# Substitutions in a nanobody against a Mycobacteriaceae ester cyclase

Target, ester cyclase from Mycobacteriaceae: MASTRAELEDLYRRYLNACNDHDIDRMSTFYSGAIRVNDSPMPPGAVAEQFAPIFAAFPDWRWEVRGLAIDGDLISLRFEVGGTHLGTFAGVPGTNRRVSIPEFTIYRVEDQLFADVWDLSDMTSLLAQISH

Starting nanobody, numbered sequentially along the chain: QVQLVESVGGLVQPGDSLRLSCAASGPSRYIGARAWFRQVPGKEREFVSHIFFRNFTVYADSVEGRFTISRDSAKRTVYLQMNTLAPEDTAAYYCAAEIVDPDKYDPDSAEISWGQGTLVTVSS

The two are predicted to dock like this:
Amino acid sequence: MASTRAELEDLYRRYLNACNDHDIDRMSTFYSGAIRVNDSPMPPGAVAEQFAPIFAAFPDWRWEVRGLAIDGDLISLRFEVGGTHLGTFAGVPGTNRRVSIPEFTIYRVEDQLFADVWDLSDMTSLLAQISH
Amino acid sequence: QVQLVESVGGLVQPGDSLRLSCAASGPSRYIGARAWFRQVPGKEREFVSHIFFRNFTVYADSVEGRFTISRDSAKRTVYLQMNTLAPEDTAAYYCAAEIVDPDKYDPDSAEISWGQGTLVTVSS
Repeated sequence: MASTRAELEDLYRRYLNACNDHDIDRMSTFYSGAIRVNDSPMPPGAVAEQFAPIFAAFPDWRWEVRGLAIDGDLISLRFEVGGTHLGTFAGVPGTNRRVSIPEFTIYRVEDQLFADVWDLSDMTSLLAQISH
Repeated sequence: QVQLVESVGGLVQPGDSLRLSCAASGPSRYIGARAWFRQVPGKEREFVSHIFFRNFTVYADSVEGRFTISRDSAKRTVYLQMNTLAPEDTAAYYCAAEIVDPDKYDPDSAEISWGQGTLVTVSS
């Protein structure tokens, strides 16, 4: 059964709360068992666990929504994401620098679960902000 | 303790290709960035490539366009595809993994697991 716009908005709000709580177990409950991330199949637990190194290095990492659009079964997000670089990330020990980058994500929803995630984060900028 | 096991390297000719793999085993919680480094005898270990997050990749200038890092998360394995090998690529290649614990932050120490190294020799 297709989800209404209001149902998709509620689904996403609950998911974003899990993300901003850094609750990897709760995040994983939103993913379909057949989820694909950037067109690659991935187990739901592994999808959520991709964020563990970010949460470890940036304990205050936070997604701030800058735009949201819903069309059919697609939820499109434009974020500003960031935090304070306190732990090692991608080989760079904590610098105490504040970082902020854009992130764009499109979710395809099926049966109230994310079946596809297409994500682009500006990791080049992130690395530049913590390197000198 | 996470253990990294690299594939056997080899002796190859200039222009050849070689693929290295690095499987992670042992008790583990979260593995962050996965990387390859190399060391020519008498020189310092140098960065080759790493992969992290949602397959974001970074390469040293000397290998970009010739080497490709990839991973299979289900097998906990990373790969380094080395194409168009030149004598300057002769080195011991080491894989590395960041070991992260989101419940235990420590800004002064990174837990890095290293492989034992594997020799790649490109004939001149």

All structures and binding outcomes described here were predicted by computation, and none was measured in an assay.

## 1. R54L

In the R54L variant, predicted recognition of the target was far poorer than in the starting design. The binder's Arg54, in CDR2, had contacted target Val37 and Phe51, hydrogen-bonded to Gln50 and formed a salt bridge with Asp119. Leucine can make neither polar interaction, which probably explained the loss, although the variant could not be placed reliably on the target. The starting sequence remained the working design.

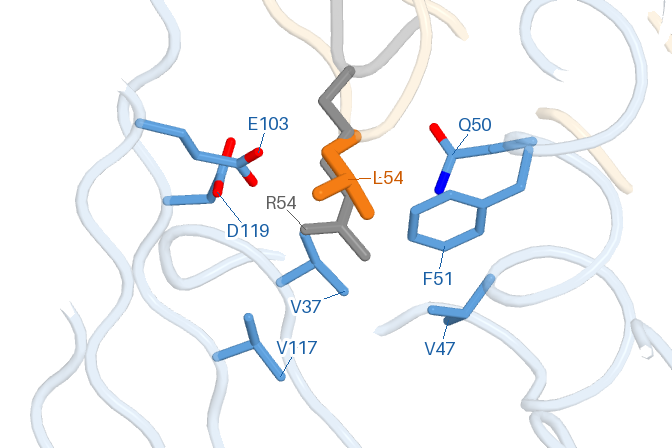
R54L near target Val37, Gln50, Phe51 and Asp119, with the old side chain in gray, the new one in orange and target residues in blue. Each close-up shows one of several predicted models, with close polar atoms joined by dashes; the text counts only contacts that most of the models share.

## 2. D106T

With D106T, the binder was predicted to hold the target more firmly. Neither aspartate nor threonine at this CDR3 position made a consistent target contact, although binder Val100 gained one with target Ala52. Any benefit was probably indirect, perhaps through loop shape or the removal of a charge. This variant became the working design.

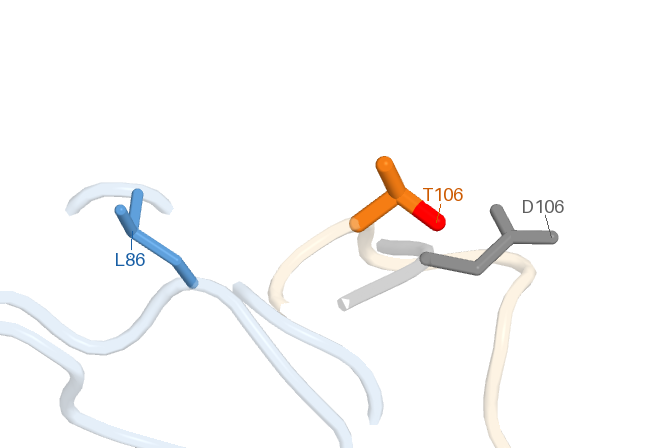
D106T beside target Leu86.

## 3. A33L, R54F and V100T

Following A33L, R54F and V100T, computed affinity fell sharply relative to the working design. In CDR1, Ala33 had only grazed target Ala90, whereas leucine reached Pro53, Phe89 and Ala90. Phe54 lay against target Val37, Val47, Phe51 and Asp119 and hydrogen-bonded to Gln50 through its backbone, but the salt bridge was gone. In CDR3, the more polar Thr100 largely gave up valine's contacts with target Ala52 and Pro53.

The added nonpolar contacts apparently did not offset the losses, though no substitution was isolated. None was kept.

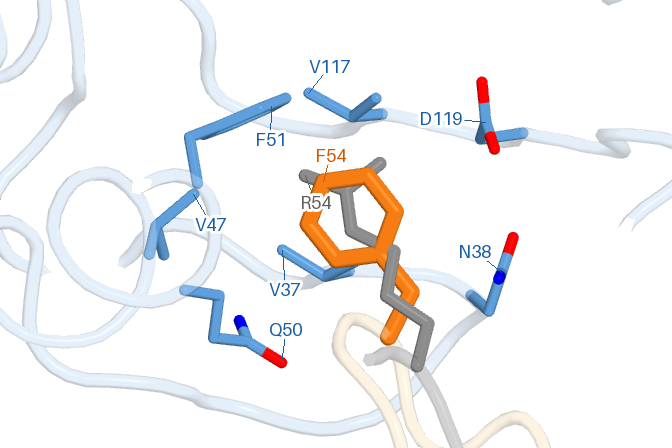
R54F among target Val37, Val47, Gln50, Phe51 and Asp119.

## 4. F56L and P107L

The combination of F56L and P107L left predicted affinity greatly diminished versus the working design. Phe56, in CDR2, had rested against target Met123, while Pro107, in CDR3, had only brushed Leu86 and Gly87. The substitutions removed an aromatic ring and a backbone constraint, but no dependable binding geometry emerged to show which mattered. Both were discarded.

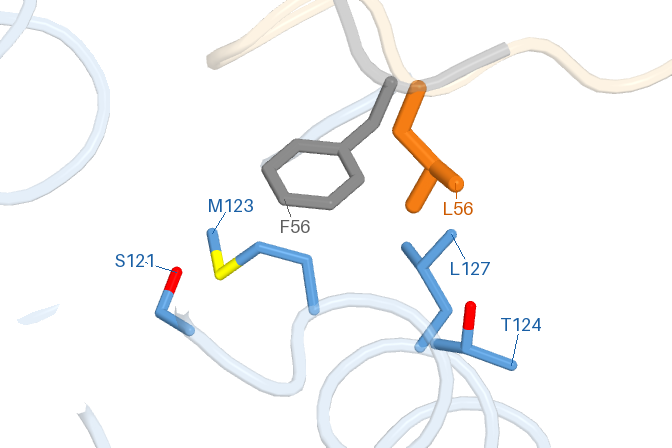
F56L near target Ser121, Met123, Thr124 and Leu127.

## 5. F56L

When the binder acquired F56L alone, the complex was predicted to be much less stable than with the working design. Its geometry was again uncertain, so this substitution could account for the preceding loss by itself. Leucine is hydrophobic but lacks the broad, flat face that phenylalanine presumably offered target Met123. Phe56 was retained.

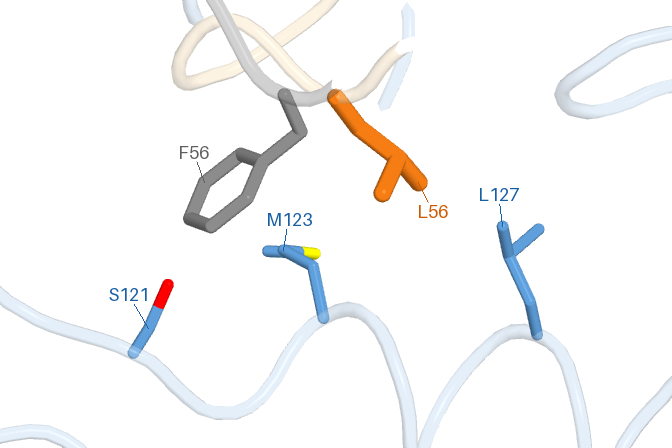
F56L beside target Ser121, Met123 and Leu127.

## 6. R54V and D101H

Judged against the working design, the variant with R54V and D101H had a far looser predicted hold on the target. The short Val54 only skimmed target Val37, Asn38, Gln50 and Asp119, with no salt bridge. In CDR3, Asp101 had lightly touched target Ala56, and histidine made no lasting contact.

Binder Arg71 gained a hydrogen bond to target Gln50, but binder Phe53 and Val100 lost contact with Gln50 and Ala52, respectively. The result again suggested a need for arginine's reach and charge, though D101H may have contributed. Neither substitution was kept.

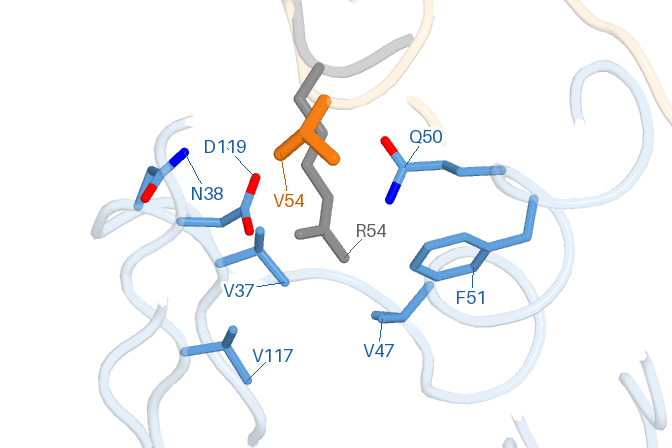
R54V near target Val37, Asn38, Gln50 and Asp119.

## 7. A33L and T106D

In the variant with A33L and T106D, modelled recognition was far poorer than in the working design. Leu33 pressed against target Ala90, while binder His50 and Phe52 lost their contacts with it, suggesting crowding. Binder Arg54 also lay less closely against target Gln50. The restored Asp106 made only glancing contact with target Gly87 and Thr88. Because T106D reversed an earlier gain, the loss could not be assigned to leucine alone. Both were dropped.

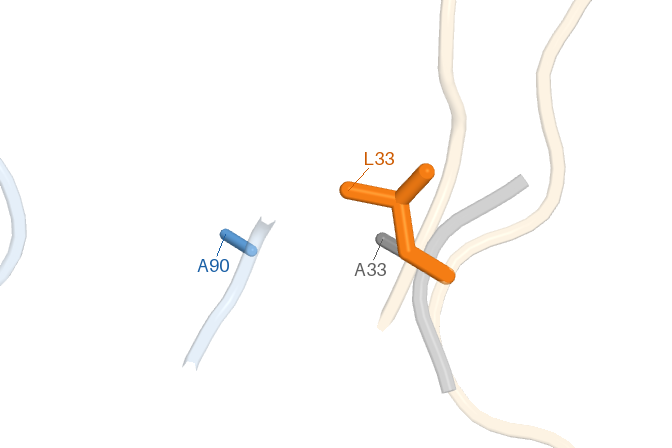
A33L beside target Ala90.

## 8. F52W and F56Y

With F52W and F56Y, the binder was predicted to hold the target much less firmly than the working design did. Phe52, in CDR2, had occupied a hydrophobic patch formed by target Phe89, Ala90, Met123 and Leu127, with Phe56 also against Met123. The enlarged side chains may not have fitted, but the modelled complex was too uncertain to show this. Neither was adopted.

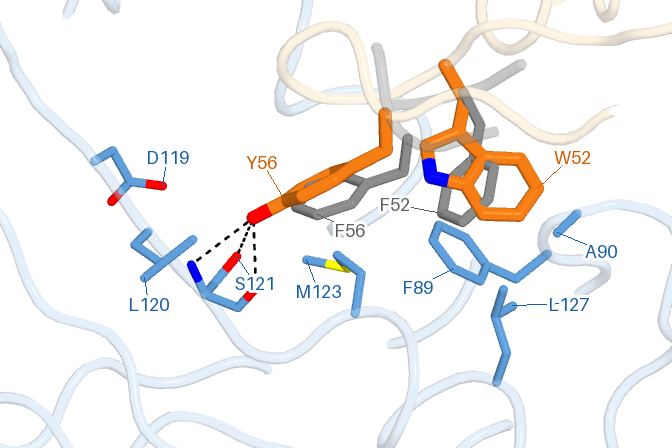
F52W and F56Y near target Phe89, Ala90, Ser121, Met123 and Leu127.

## 9. F56I

After F56I, computed affinity decreased steeply from that of the working design. As with leucine, no trustworthy arrangement of the complex was found. The result supported the inference that an aliphatic side chain could not replace the ring against target Met123. Phe56 stayed.

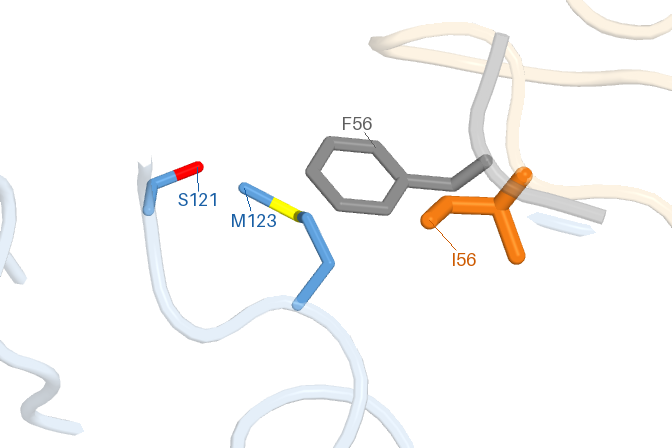
F56I near target Ser121 and Met123.

## 10. I31Y and F56Y

Together, I31Y and F56Y left predicted affinity diminished versus the working design. At CDR1 position 31, both isoleucine and tyrosine made only marginal contact with target Pro53. Tyr56 preserved the contact with target Met123 and added a hydrogen bond to the Ser121 backbone, while binder Arg54 lost its close fit against Gln50.

The loss was milder than with aliphatic residues at position 56, consistent with a preference for a ring, but the added hydrogen bond brought the pair no net benefit. Both were set aside.

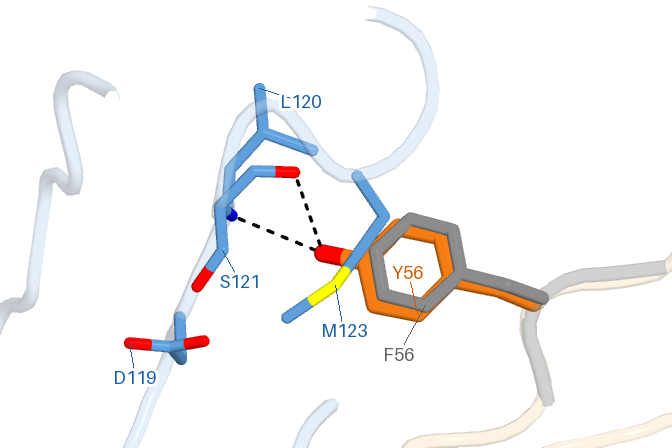
F56Y near target Asp119, Leu120, Ser121 and Met123.

## 11. F53I

Once the binder acquired F53I, the complex was expected to be far less stable than with the working design. Phe53, in CDR2, had spanned target Gln50, Phe51, Ile54 and Met123. The smaller isoleucine probably covered this largely nonpolar surface less well, although the variant could not be positioned with confidence. Phe53 was retained.

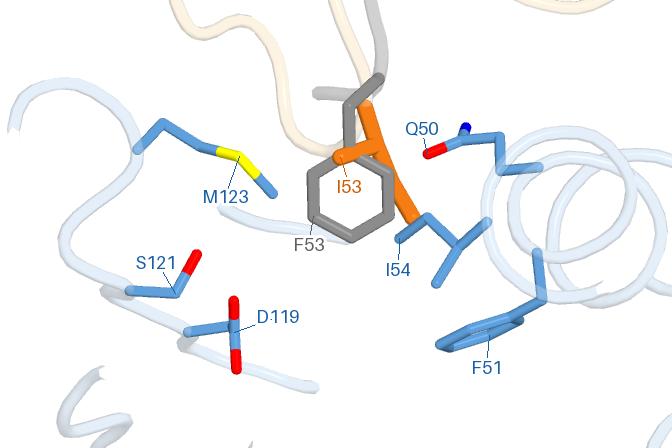
F53I among target Gln50, Phe51, Ile54 and Met123.

## 12. E98H

Compared with the working design, the E98H variant's predicted hold was much looser. Glu98, in CDR3, had lain against target Ala90 and hydrogen-bonded to the backbone of Ala90 and Gly91. A carboxylate is well suited to accepting hydrogen bonds from a loop's amide groups, and histidine probably could not reproduce that geometry. No reliable model of the complex was obtained, and Glu98 was kept.

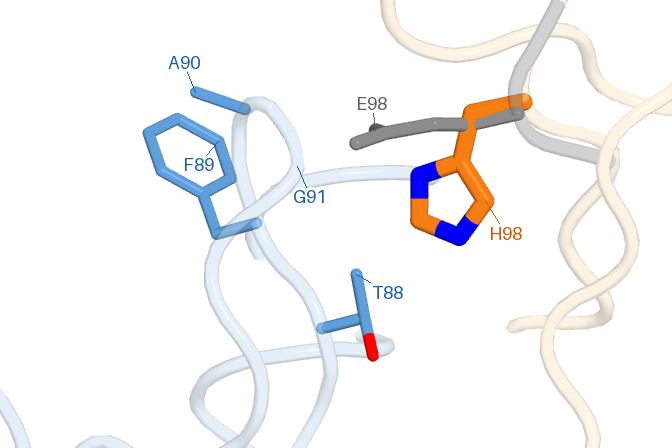
E98H beside target Thr88, Phe89, Ala90 and Gly91.

## 13. F52L and F53I

In the variant with F52L and F53I, predicted recognition was poorer than in the working design. Leu52 kept target Ala90, Met123 and Leu127 but lost Phe89, while Ile53 kept Gln50, Phe51 and Ile54 but lost Met123. Binder His50 drew away from target Ala90, and Arg54 fitted less closely against Gln50 and Phe51, although binder Pro107 gained contact with target Leu86.

The smaller side chains apparently filled the site less completely. The contacts did not explain why the pair fared less poorly than F53I alone. Neither was carried forward.

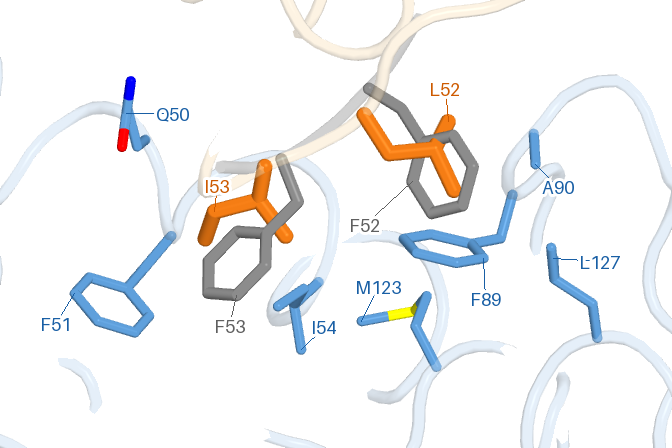
F52L and F53I among target Gln50, Phe51, Ile54, Phe89, Ala90, Met123 and Leu127.

## 14. Y105P and A110I

With Y105P and A110I, the binder was predicted to hold the target more firmly than the working design did. In CDR3, Tyr105 had contacted target Pro59, whereas proline settled against helical Ala52, Phe55 and Ala56. Ile110 kept alanine's contact with target Thr88 and extended to Ala56, Ala57 and Gly87. Binder Tyr30 exchanged target Ala52 for Gln50 and Pro53, and binder Glu98 gained target Phe89.

Compact nonpolar side chains plausibly suited this alanine-rich surface, and proline may have stiffened the loop, but their separate effects were unresolved. Both entered the working design.

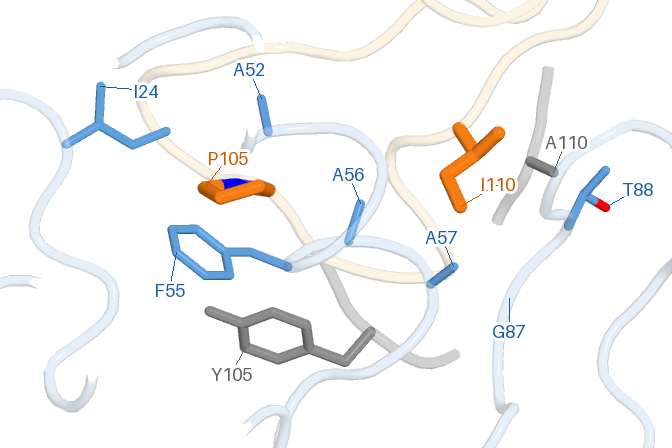
Y105P and A110I near target Ala52, Phe55, Ala56, Ala57, Gly87 and Thr88, with the old binder laid onto the new pose.

## 15. F52L

Following F52L alone, computed affinity stayed about level with that of the working design. Leu52 remained against target Ala90 and Leu127 but lost Phe89 and Met123. Binder His50 and Arg54 also lost close contact with target Ala90 and Gln50, respectively. These losses carried no evident cost, suggesting that a smaller hydrophobic residue sufficed in this background. With no gain, Phe52 was kept.

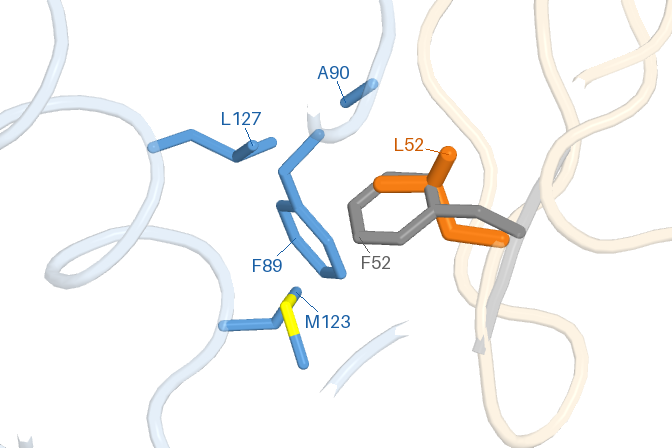
F52L among target Phe89, Ala90, Met123 and Leu127.

## 16. R34M, V58Q and I99S

The combination of R34M, V58Q and I99S improved predicted affinity over the working design. In CDR2, Val58 had scarcely reached target Leu127, whereas the longer glutamine lay against it. Position 34 in CDR1 and position 99 in CDR3 made no persistent target contact before or after. The new contact may have helped, but indirect effects of the other substitutions could not be excluded. All three were kept.

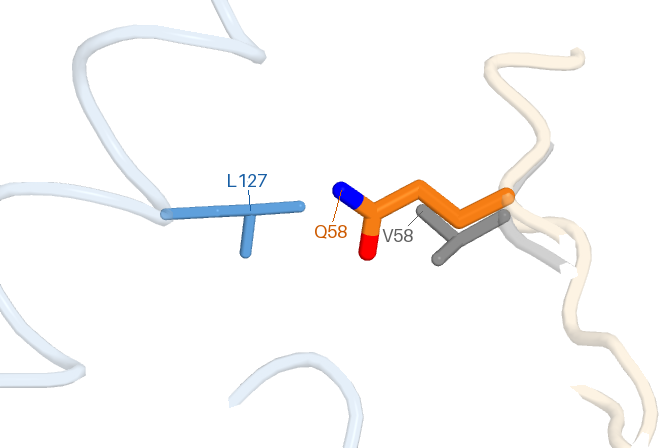
V58Q beside target Leu127.

## Final design and target preferences

The best design carried R34M, V58Q, I99S, Y105P, D106T and A110I. Its interface was modelled with confidence, and its predicted binding was far better than that of the starting nanobody.

Final sequence: QVQLVESVGGLVQPGDSLRLSCAASGPSRYIGAMAWFRQVPGKEREFVSHIFFRNFTQYADSVEGRFTISRDSAKRTVYLQMNTLAPEDTAAYYCAAESVDPDKPTPDSIEISWGQGTLVTVSS

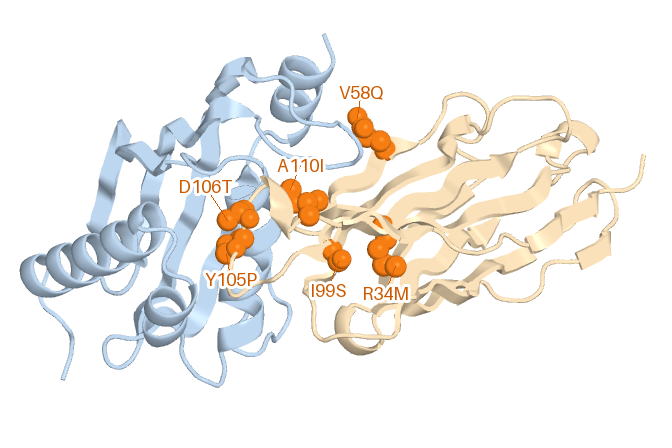
The final complex, with the target in pale blue, the binder in pale orange and side chains that differ from the start as orange spheres.

The predictions favored an interface anchored by CDR2, with Arg54 pairing with target Asp119 and Gln50, Phe53 against target Phe51 and Ile54, and Phe56 against target Met123. Binder position 52, facing target Ala90 and Leu127, accepted phenylalanine or, in the later background, leucine. Gln58 extended the contact with Leu127, though its own contribution was not isolated.

In CDR3, the predictions favored Glu98 for the backbone of target Ala90 and Gly91, and the nonpolar pair Pro105 and Ile110 for the surface spanning target Ala52 to Ala57 and the Gly87–Thr88 loop. Threonine was preferred to aspartate at position 106 despite making no consistent contact.

They disfavored hydrophobic replacements for Arg54, aliphatic replacements for Phe53 or Phe56, and histidine at position 98. Designs with bulkier residues at positions 33 or 52, or tyrosine at 56, also fared worse, but these were tried only in combination.